Client: The target is a pyridoxamine 5'-phosphate oxidase family protein from Actinomycetota.

Target sequence: MLDPQIRDLAQAKNFAALTVIPASGHPMTHVMWVDADDEHILINTDIDRAKAKAMDADPRVTVAIWDAENPYRYAEVRGRVVSSVAGQEAADHINKLAGKYVGGPYTFGPTDSRVLYRIEPIRQRMM

Starting nanobody, numbered sequentially along the chain: QVQLVETGGGLVQPGGSLRLSCTASGFTDSDPRENWVRQAPGKGLEWLSGIYVDTGRTYYADSVKGRFTISRDNAKNTLYLQMNSLQPDDTAVYFCARDDIFSPNLILVYWGQGTQVTVSS

Predicted starting complex, target first:
């Protein structure tokens, strides 16, 4: 069950650090746009990216989210990818995220290549 | 010092064809996507097409699908856009642009100076 305070942090205009485990076994961390619903952290990325391939192969992830106005207020979610969806749902979601972060539709690439990952929290901590 | 340089723009009649080139230099990142984007007079940026350098997989906006073809010569670090069946609405400055895997959701970070394409009788 996702902590409501962490859900709110992810739904606000904050960046997250996503850590995944690629085939090499060495963790890879990228700063990402982030979202959440009541149960999951939501990450949207392109199907052809290394982080997508890593998450498809190994569902273990960690997401750190910090408050853009107070970086000492932050969360760590140790999680597991429990689903990924493509198609219209993923396209709609990246456009929603673009609205949040840049104020308009996603114009930086194709939306039909997007994948939406749902991450179940296993351990959660907020400062 | 990274650089993207477009060439190949110009004046063309409706129904005509043009091939744009973009040479990349100085990039050392992995997992790159290279893209064509245009800006018509008085309009915002429109993403047209992209190619993943490592896999060669290509994507197109609906507005150009079937008329434009993206390709890349990896040995020359050169991106191409073959534009066919050009119409006056294709008149724009055409940019090549490249993402950076460290930018959130891969916003296009590196841009060339652009090349003008004018489609006119």
């Amino acid at each position: 069950m996702l902590d409501p305070q962490i859900r709110d942090l992810a739904q606000a205009k904050n960046f997250a650090a996503l850590t995944v485990i690629p085939a090499s076994g060495h963790p890879m961390t990228h700063v990402m746009w982030v979202d959440a619903d009541d149960e999951h952290i939501l990450i949207n990325t392109d199907i052809d990216r290394a982080k997508a391939k890593a998450m498809d192969a190994d569902p273990r992830v960690t997401v750190a989210i910090w408050d853009a106005e107070n970086p000492y207020r932050y969360a760590e979610v140790r999680g597991r990818v429990v689903s990924s969806v493509a198609g219209q749902e993923a396209a709609d979601h990246i456009n929603k995220l673009a609205g949040k972060y840049v104020g308009g539709p996603y114009t930086f690439g194709p939306t039909d290549s997007r994948v939406l990952y749902r991450i179940e929290p296993i351990r959660q901590r907020m400062m | 010092q990274v650089q993207l340089v477009e060439t190949g723009g110009g004046l063309v009649q409706p129904g005509g064809s043009l091939r744009l080139s973009c040479t990349a230099s100085g990039f050392t990142d992995s997992d790159p996507r290279e893209n064509w984007v245009r800006q018509a007079p008085g309009k915002g940026l429109e993403w047209l097409s992209g190619i993943y350098v490592d896999t060669g997989r290509t994507y197109y906006a609906d507005s150009v699908k079937g008329r434009f073809t993206i390709s890349r010569d990896n040995a020359k670090n050169t991106l191409y856009l073959q534009m066919n069946s050009l119409q006056p609405d294709d008149t724009a400055v055409y940019f090549c642009a490249r993402d950076d895997i460290f930018s959130p959701n891969l916003i296009l970070v590196y841009w060339g100076q652009g090349t003008q394409v004018t489609v006119s009788s």

Consultant: The structures and binding effects are all computed rather than measured, so they may be mistaken.

Client: The first candidate combines D31K and Y52R. The binder's Asp31, in CDR1, hydrogen-bonds with target Arg49 and Ala50, while its Tyr52, in CDR2, hydrogen-bonds to target Asp46 and rests against Asp48. Which is predicted to bind more strongly, candidate or start?

Consultant: The start, which remains the baseline. The candidate has no reliable modelled pose, so contacts cannot explain the decline or assign it to either substitution.

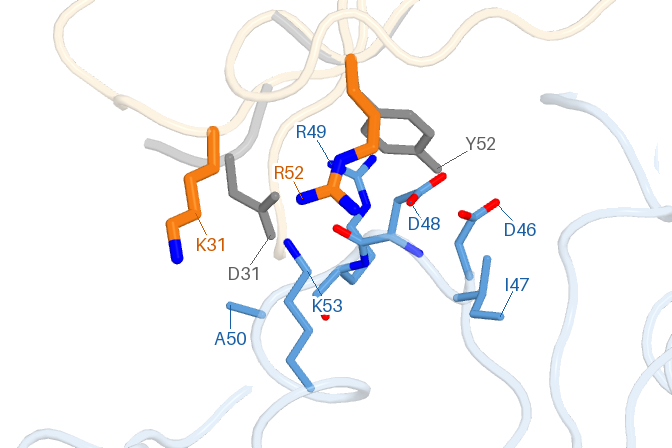
D31K and Y52R laid onto the starting pose, with old side chains gray, new ones orange, and target residues, including Asp46, Asp48 and Arg49, blue. In every panel, a dashed line is a polar contact in that particular model; the text follows the consensus of the predictions, so the two can differ.

Client: How does predicted binding shift with Y52V alone, which removes that hydrogen bond to target Asp46?

Consultant: It hardly shifts, and the baseline stays. Val52 still touches target Asp48. The binder's Arg33 loses a hydrogen bond to target Phe108 but gains a salt bridge with Asp48, which may compensate.

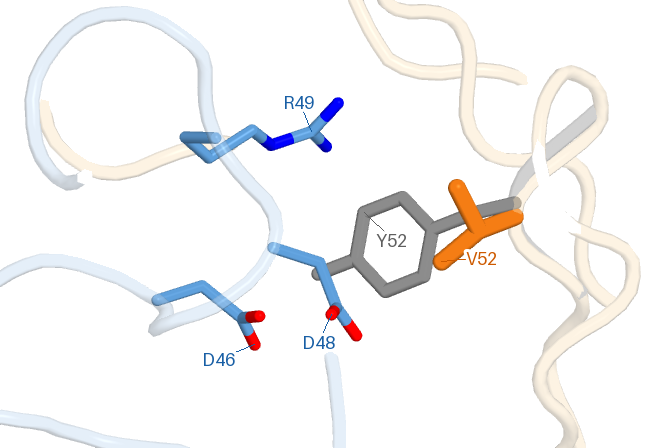
Y52V beside target Asp46, Asp48 and Arg49.

Client: Y52S replaces the same tyrosine and comes with I107E in CDR3, where Ile107 lies against target Trp33 and Phe108. Does the pair weaken the modelled interaction?

Consultant: No, it is essentially unaffected, and neither substitution is kept. Ser52 only grazes target Asp48, and Glu107 finds no stable partner. The salt bridge to Asp48 passes from the binder's Arg57 to its Arg33, perhaps cushioning the losses.

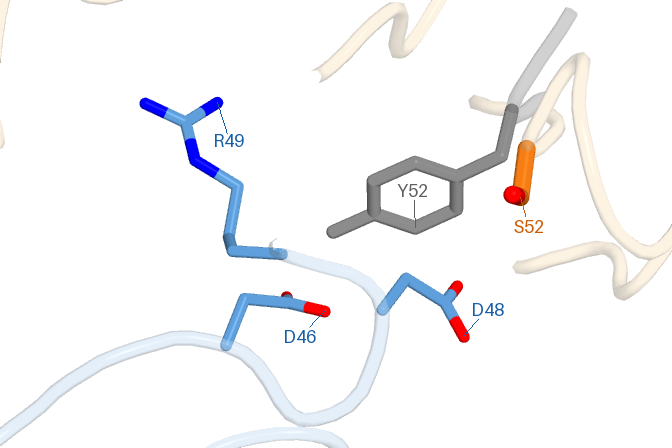
Y52S beside target Asp46, Asp48 and Arg49.

Client: L106G removes a CDR3 leucine that leans on target Arg49. Would dropping it from the panel mean missing a better binder?

Consultant: Yes, keep it: predicted binding is far better, and it becomes the baseline. Gly106 merely brushes target Tyr106 and Phe108, so new contacts don't explain the gain. The leucine may have crowded the charged arginine, or glycine may let the loop bend more comfortably.

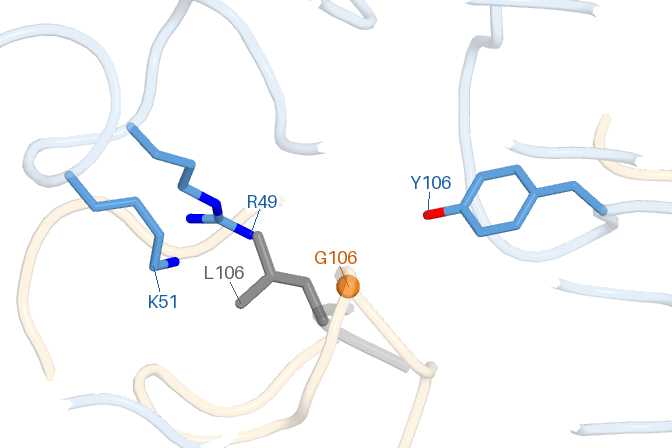
L106G with target Arg49, Lys51 and Tyr106.

Client: D99W replaces a CDR3 aspartate that forms a salt bridge with target Arg49. How does it rank against the baseline?

Consultant: The baseline is predicted to bind more strongly. Trp99 lies against Arg49, and the backbone of binder Ile101 gains a hydrogen bond to that arginine, but these apparently don't repay the lost charge pairing.

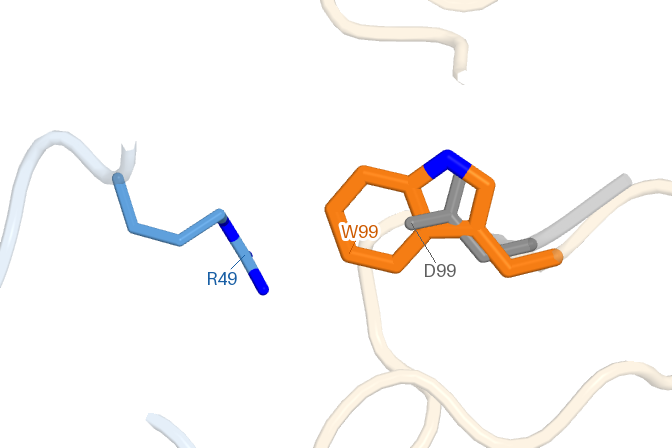
D99W beside target Arg49.

Client: The binder's Leu108, in CDR3, sits against target Phe108. How does binding shift, if at all, with L108M?

Consultant: It doesn't shift appreciably in the prediction, so leucine stays. Met108 keeps the contact, suggesting that either hydrophobic side chain serves. Elsewhere, binder Ile101 picks up target Lys51, while binder Pro104 leaves target Met32.

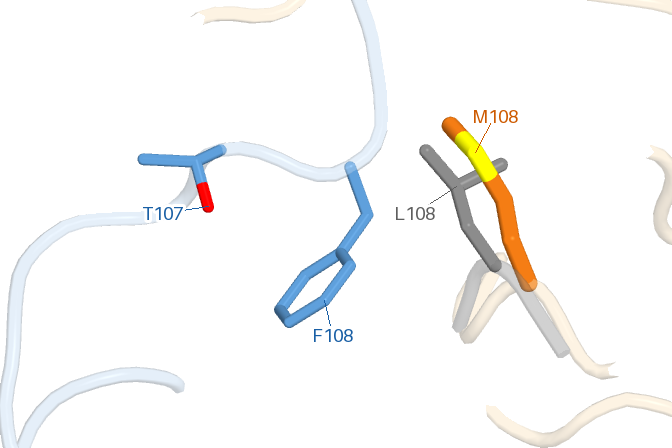
L108M with target Thr107 and Phe108.

Client: In CDR2, Arg57 forms a salt bridge with target Asp48. In CDR3, Asn105 hydrogen-bonds to the backbones of target Trp33 and Asn44, and through its own backbone to target Tyr106. Does R57H with N105Y weaken the interaction?

Consultant: Yes, the computed interaction weakens, and the baseline holds. His57 hydrogen-bonds to Asp48 without the salt bridge. Tyr105 rests on target Phe15 and Trp33 but makes none of the asparagine's hydrogen bonds. Either loss could be responsible.

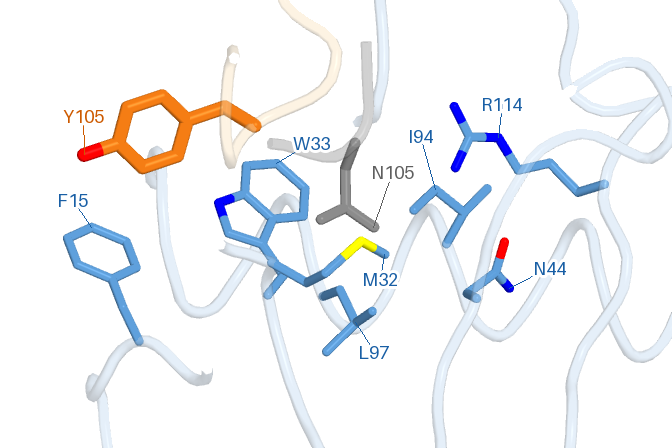
N105Y among target residues including Phe15, Trp33 and Asn44.

Client: N105L changes the same asparagine, alongside I107Q at the isoleucine touching target Trp33 and Phe108. Would I miss a better binder by skipping this candidate?

Consultant: No, drop it; predicted binding declines sharply. Leu105 touches target Met32 and Trp33 without the hydrogen bonds, Gln107 has no lasting contact, and binder Phe102 leaves target His30. Since an earlier candidate tolerated losing Ile107, I suspect position 105, though this pair doesn't isolate it.

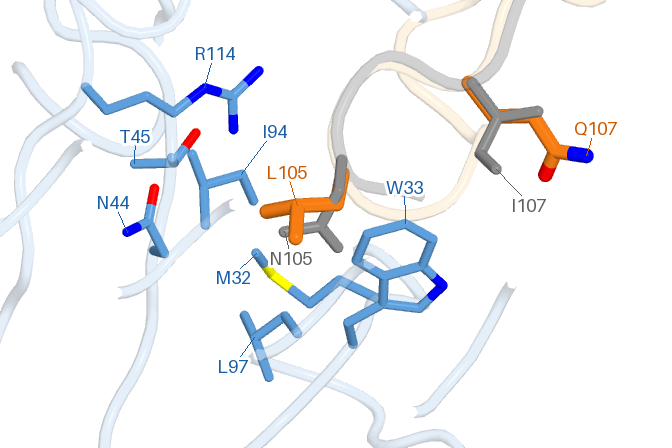
N105L and I107Q with target residues including Met32, Trp33 and Asn44.

Client: I101A shortens a CDR3 isoleucine that only skims target His30 in the baseline. Which of the two binds more strongly?

Consultant: The candidate is predicted to be stronger, so I101A joins L106G in the baseline. The backbone of Ala101 hydrogen-bonds to target Lys51, although binder Pro104 loses touch with target Met32. A smaller side chain may let the main chain settle closer to the target.

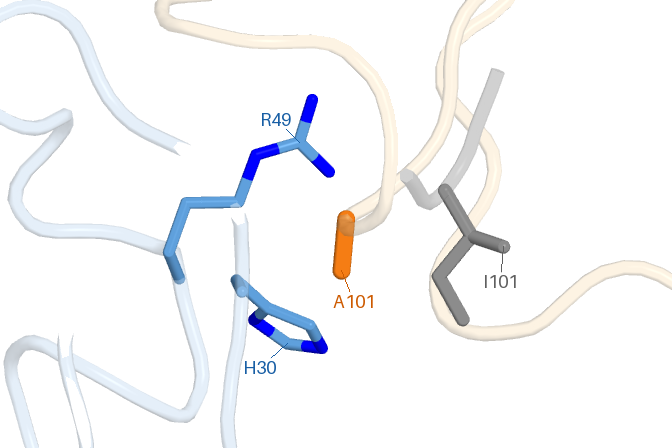
I101A with target His30 and Arg49.

Client: The binder's Tyr52 now hydrogen-bonds to target Asp46 and lies against Asp48 and Arg49. Which way, if any, does Y52H move binding?

Consultant: Downward in the prediction, so tyrosine stays. His52 holds no steady contact, while binder Arg33 trades its hydrogen bond to target Phe108 for salt bridges with Asp46 and Asp48. Valine and serine also lacked the tyrosine's hydrogen bond yet were tolerated, so that loss alone is no explanation. The changed baseline may matter.

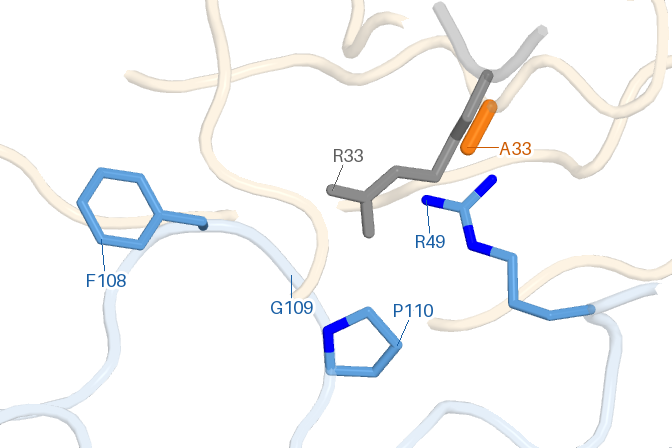
R33A with target Arg49, Phe108, Gly109 and Pro110.

Client: Before we leave binder Arg33, in CDR1, which hydrogen-bonds to the backbone of target Phe108 and sits near the like-charged Arg49: one candidate pairs R33A with A101L, at the alanine bonded to target Lys51. Does that weaken the interaction?

Consultant: Yes, the predicted interaction weakens greatly, and neither substitution is kept. Ala33 scarcely reaches Arg49, and Leu101 rests on target His30 without the Lys51 bond. Binder Asp31 also loses its salt bridge to Arg49. Any relief of charge repulsion seems outweighed, but the two substitutions cannot be separated. As with Y52H, the baseline stands.

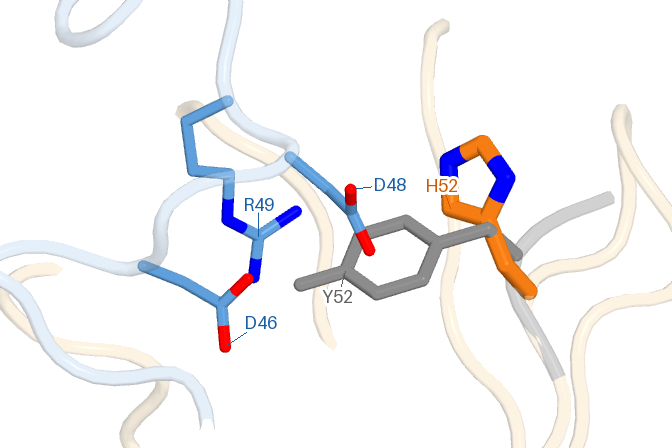
Y52H beside target Asp46, Asp48 and Arg49.

Client: In CDR2, Tyr59 hydrogen-bonds to target Asp48 and touches Pro110 and Ser113. In CDR3, Phe102 lies on target His30. Would leaving out Y59F with F102N cost me a better binder?

Consultant: No, leave it out; it is expected to bind far less well. Phe59 keeps only the Pro110 contact, and Asn102 just grazes target Thr29, His30 and Val31. The missing hydroxyl and the missing aromatic ring could both contribute.

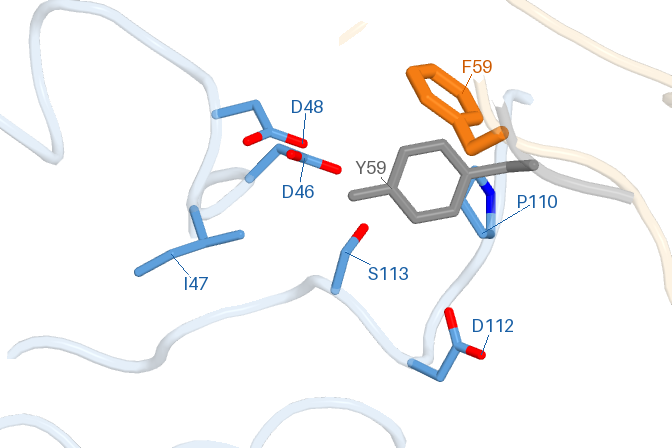
Y59F with target residues including Asp48, Pro110 and Ser113.

Client: Y59I changes that same tyrosine by itself. How does it rank against the baseline?

Consultant: The baseline has the stronger predicted binding. Like phenylalanine, Ile59 retains target Pro110 but loses Asp48 and Ser113. This suggests that hydrophobic contact is not enough here, and that tyrosine's reach and hydroxyl matter.

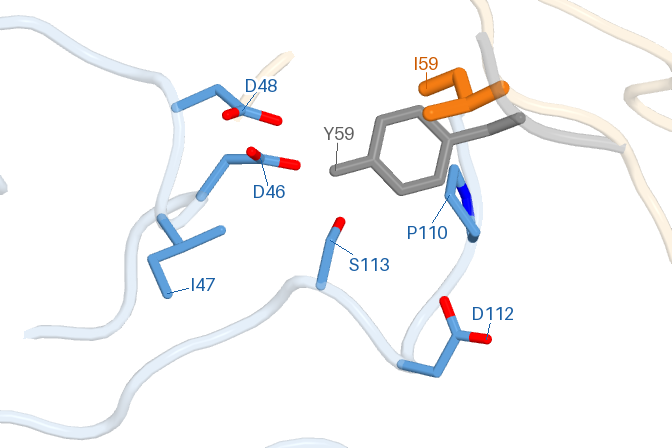
Y59I with target residues including Asp48, Pro110 and Ser113.

Client: The binder's Arg33 and Leu108 both meet target Phe108, one by a hydrogen bond and the other by packing. How does binding shift with R33T plus L108W?

Consultant: It falls steeply in the prediction, leaving the baseline unchanged. Trp108 still touches Phe108, whereas Thr33 loses the hydrogen bond and only brushes target Arg49. Both candidates lacking Arg33 fare much worse, which points to the arginine, but tryptophan's bulk may also hurt.

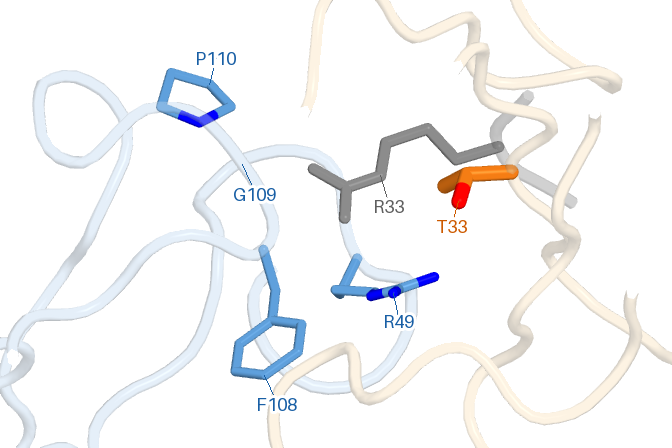
R33T with target Arg49, Phe108, Gly109 and Pro110.

Client: N105F alone replaces the asparagine that hydrogen-bonds to target Trp33, Asn44 and Tyr106. Does it weaken the interaction?

Consultant: Yes, the modelled interaction is much weaker, so Asn105 stays. Phe105 touches target Phe15, Val31, Met32 and Trp33, but the hydrogen bonds vanish, and the binder's Phe102, Pro104 and Ile107 each lose a contact. Together with the tyrosine and leucine candidates, this suggests that the site needs a compact amide to pair with the target's backbone.

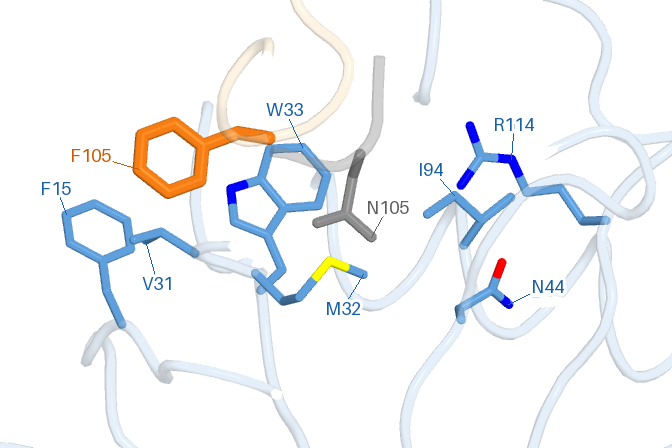
N105F among target residues including Phe15, Val31, Met32 and Trp33.

Client: P32A changes a CDR1 proline with no regular target contact, and A101S changes the alanine whose backbone bonds to target Lys51. If I drop this pair, do I miss a better binder?

Consultant: Yes, keep it; it is predicted to bind better and becomes the baseline. The backbone of Ser101 hydrogen-bonds to both target His30 and Lys51, while Ala32 lightly touches target Arg49. Binder Arg33 gains a salt bridge with target Asp46, and binder Asp31 loses one with Arg49. Both loops may sit more favorably, but neither substitution can take sole credit.

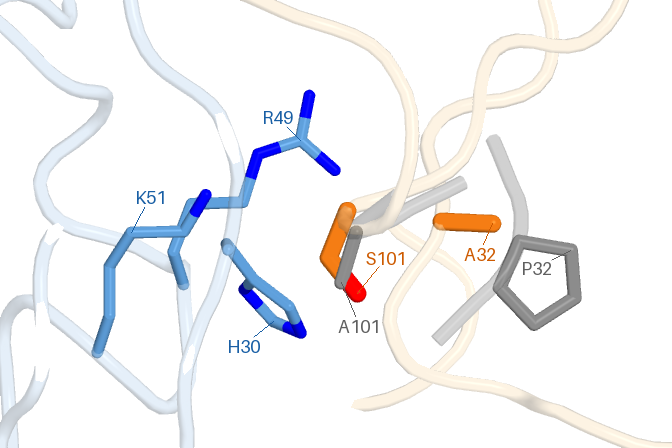
P32A and A101S with target His30, Arg49 and Lys51.

Client: Which candidate ranks highest overall?

Consultant: The one carrying P32A, I101S and L106G relative to the start. It is predicted to bind far better than the start, with a confidently modelled interface.

Its sequence: QVQLVETGGGLVQPGGSLRLSCTASGFTDSDARENWVRQAPGKGLEWLSGIYVDTGRTYYADSVKGRFTISRDNAKNTLYLQMNSLQPDDTAVYFCARDDSFSPNGILVYWGQGTQVTVSS

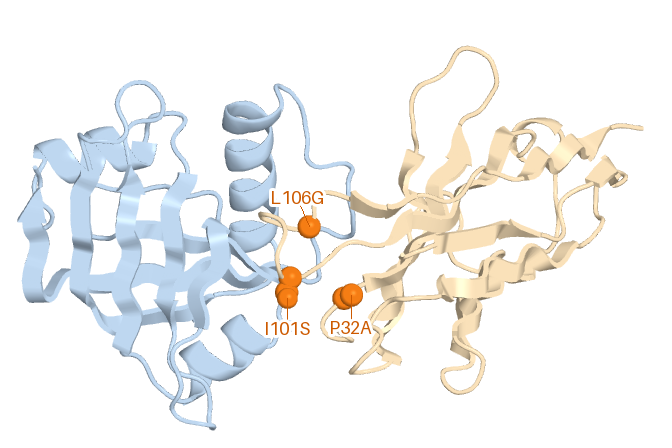
The whole final complex, with the target pale blue, the binder pale orange, and side chains that differ from the start as orange spheres.

Client: What does this target want from a binder?

Consultant: The predictions favor polar partners for the target's charged Asp46, Asp48 and Arg49. On the binder, that means an acidic Asp99, a hydroxyl-bearing Tyr59 and probably a basic Arg33, with less certain support for Arg57. Position 52 tolerates valine in the starting design, but histidine is disfavored in a later one.

In CDR3, they favor small residues at 101, glycine at 106, and Asn105 for its hydrogen bonds to the target's backbone. Hydrophobic contacts complete the modelled interface: binder Phe102 meets target His30, binder Pro104 meets target Phe15, Val31 and Met32, and the binder's Ile107 and framework Trp47 meet target Phe108.

Above all, they argue against trading a well-placed hydrogen bond or salt bridge for hydrophobic bulk at binder positions 59, 99 and 105, even when the new side chain touches more of the target.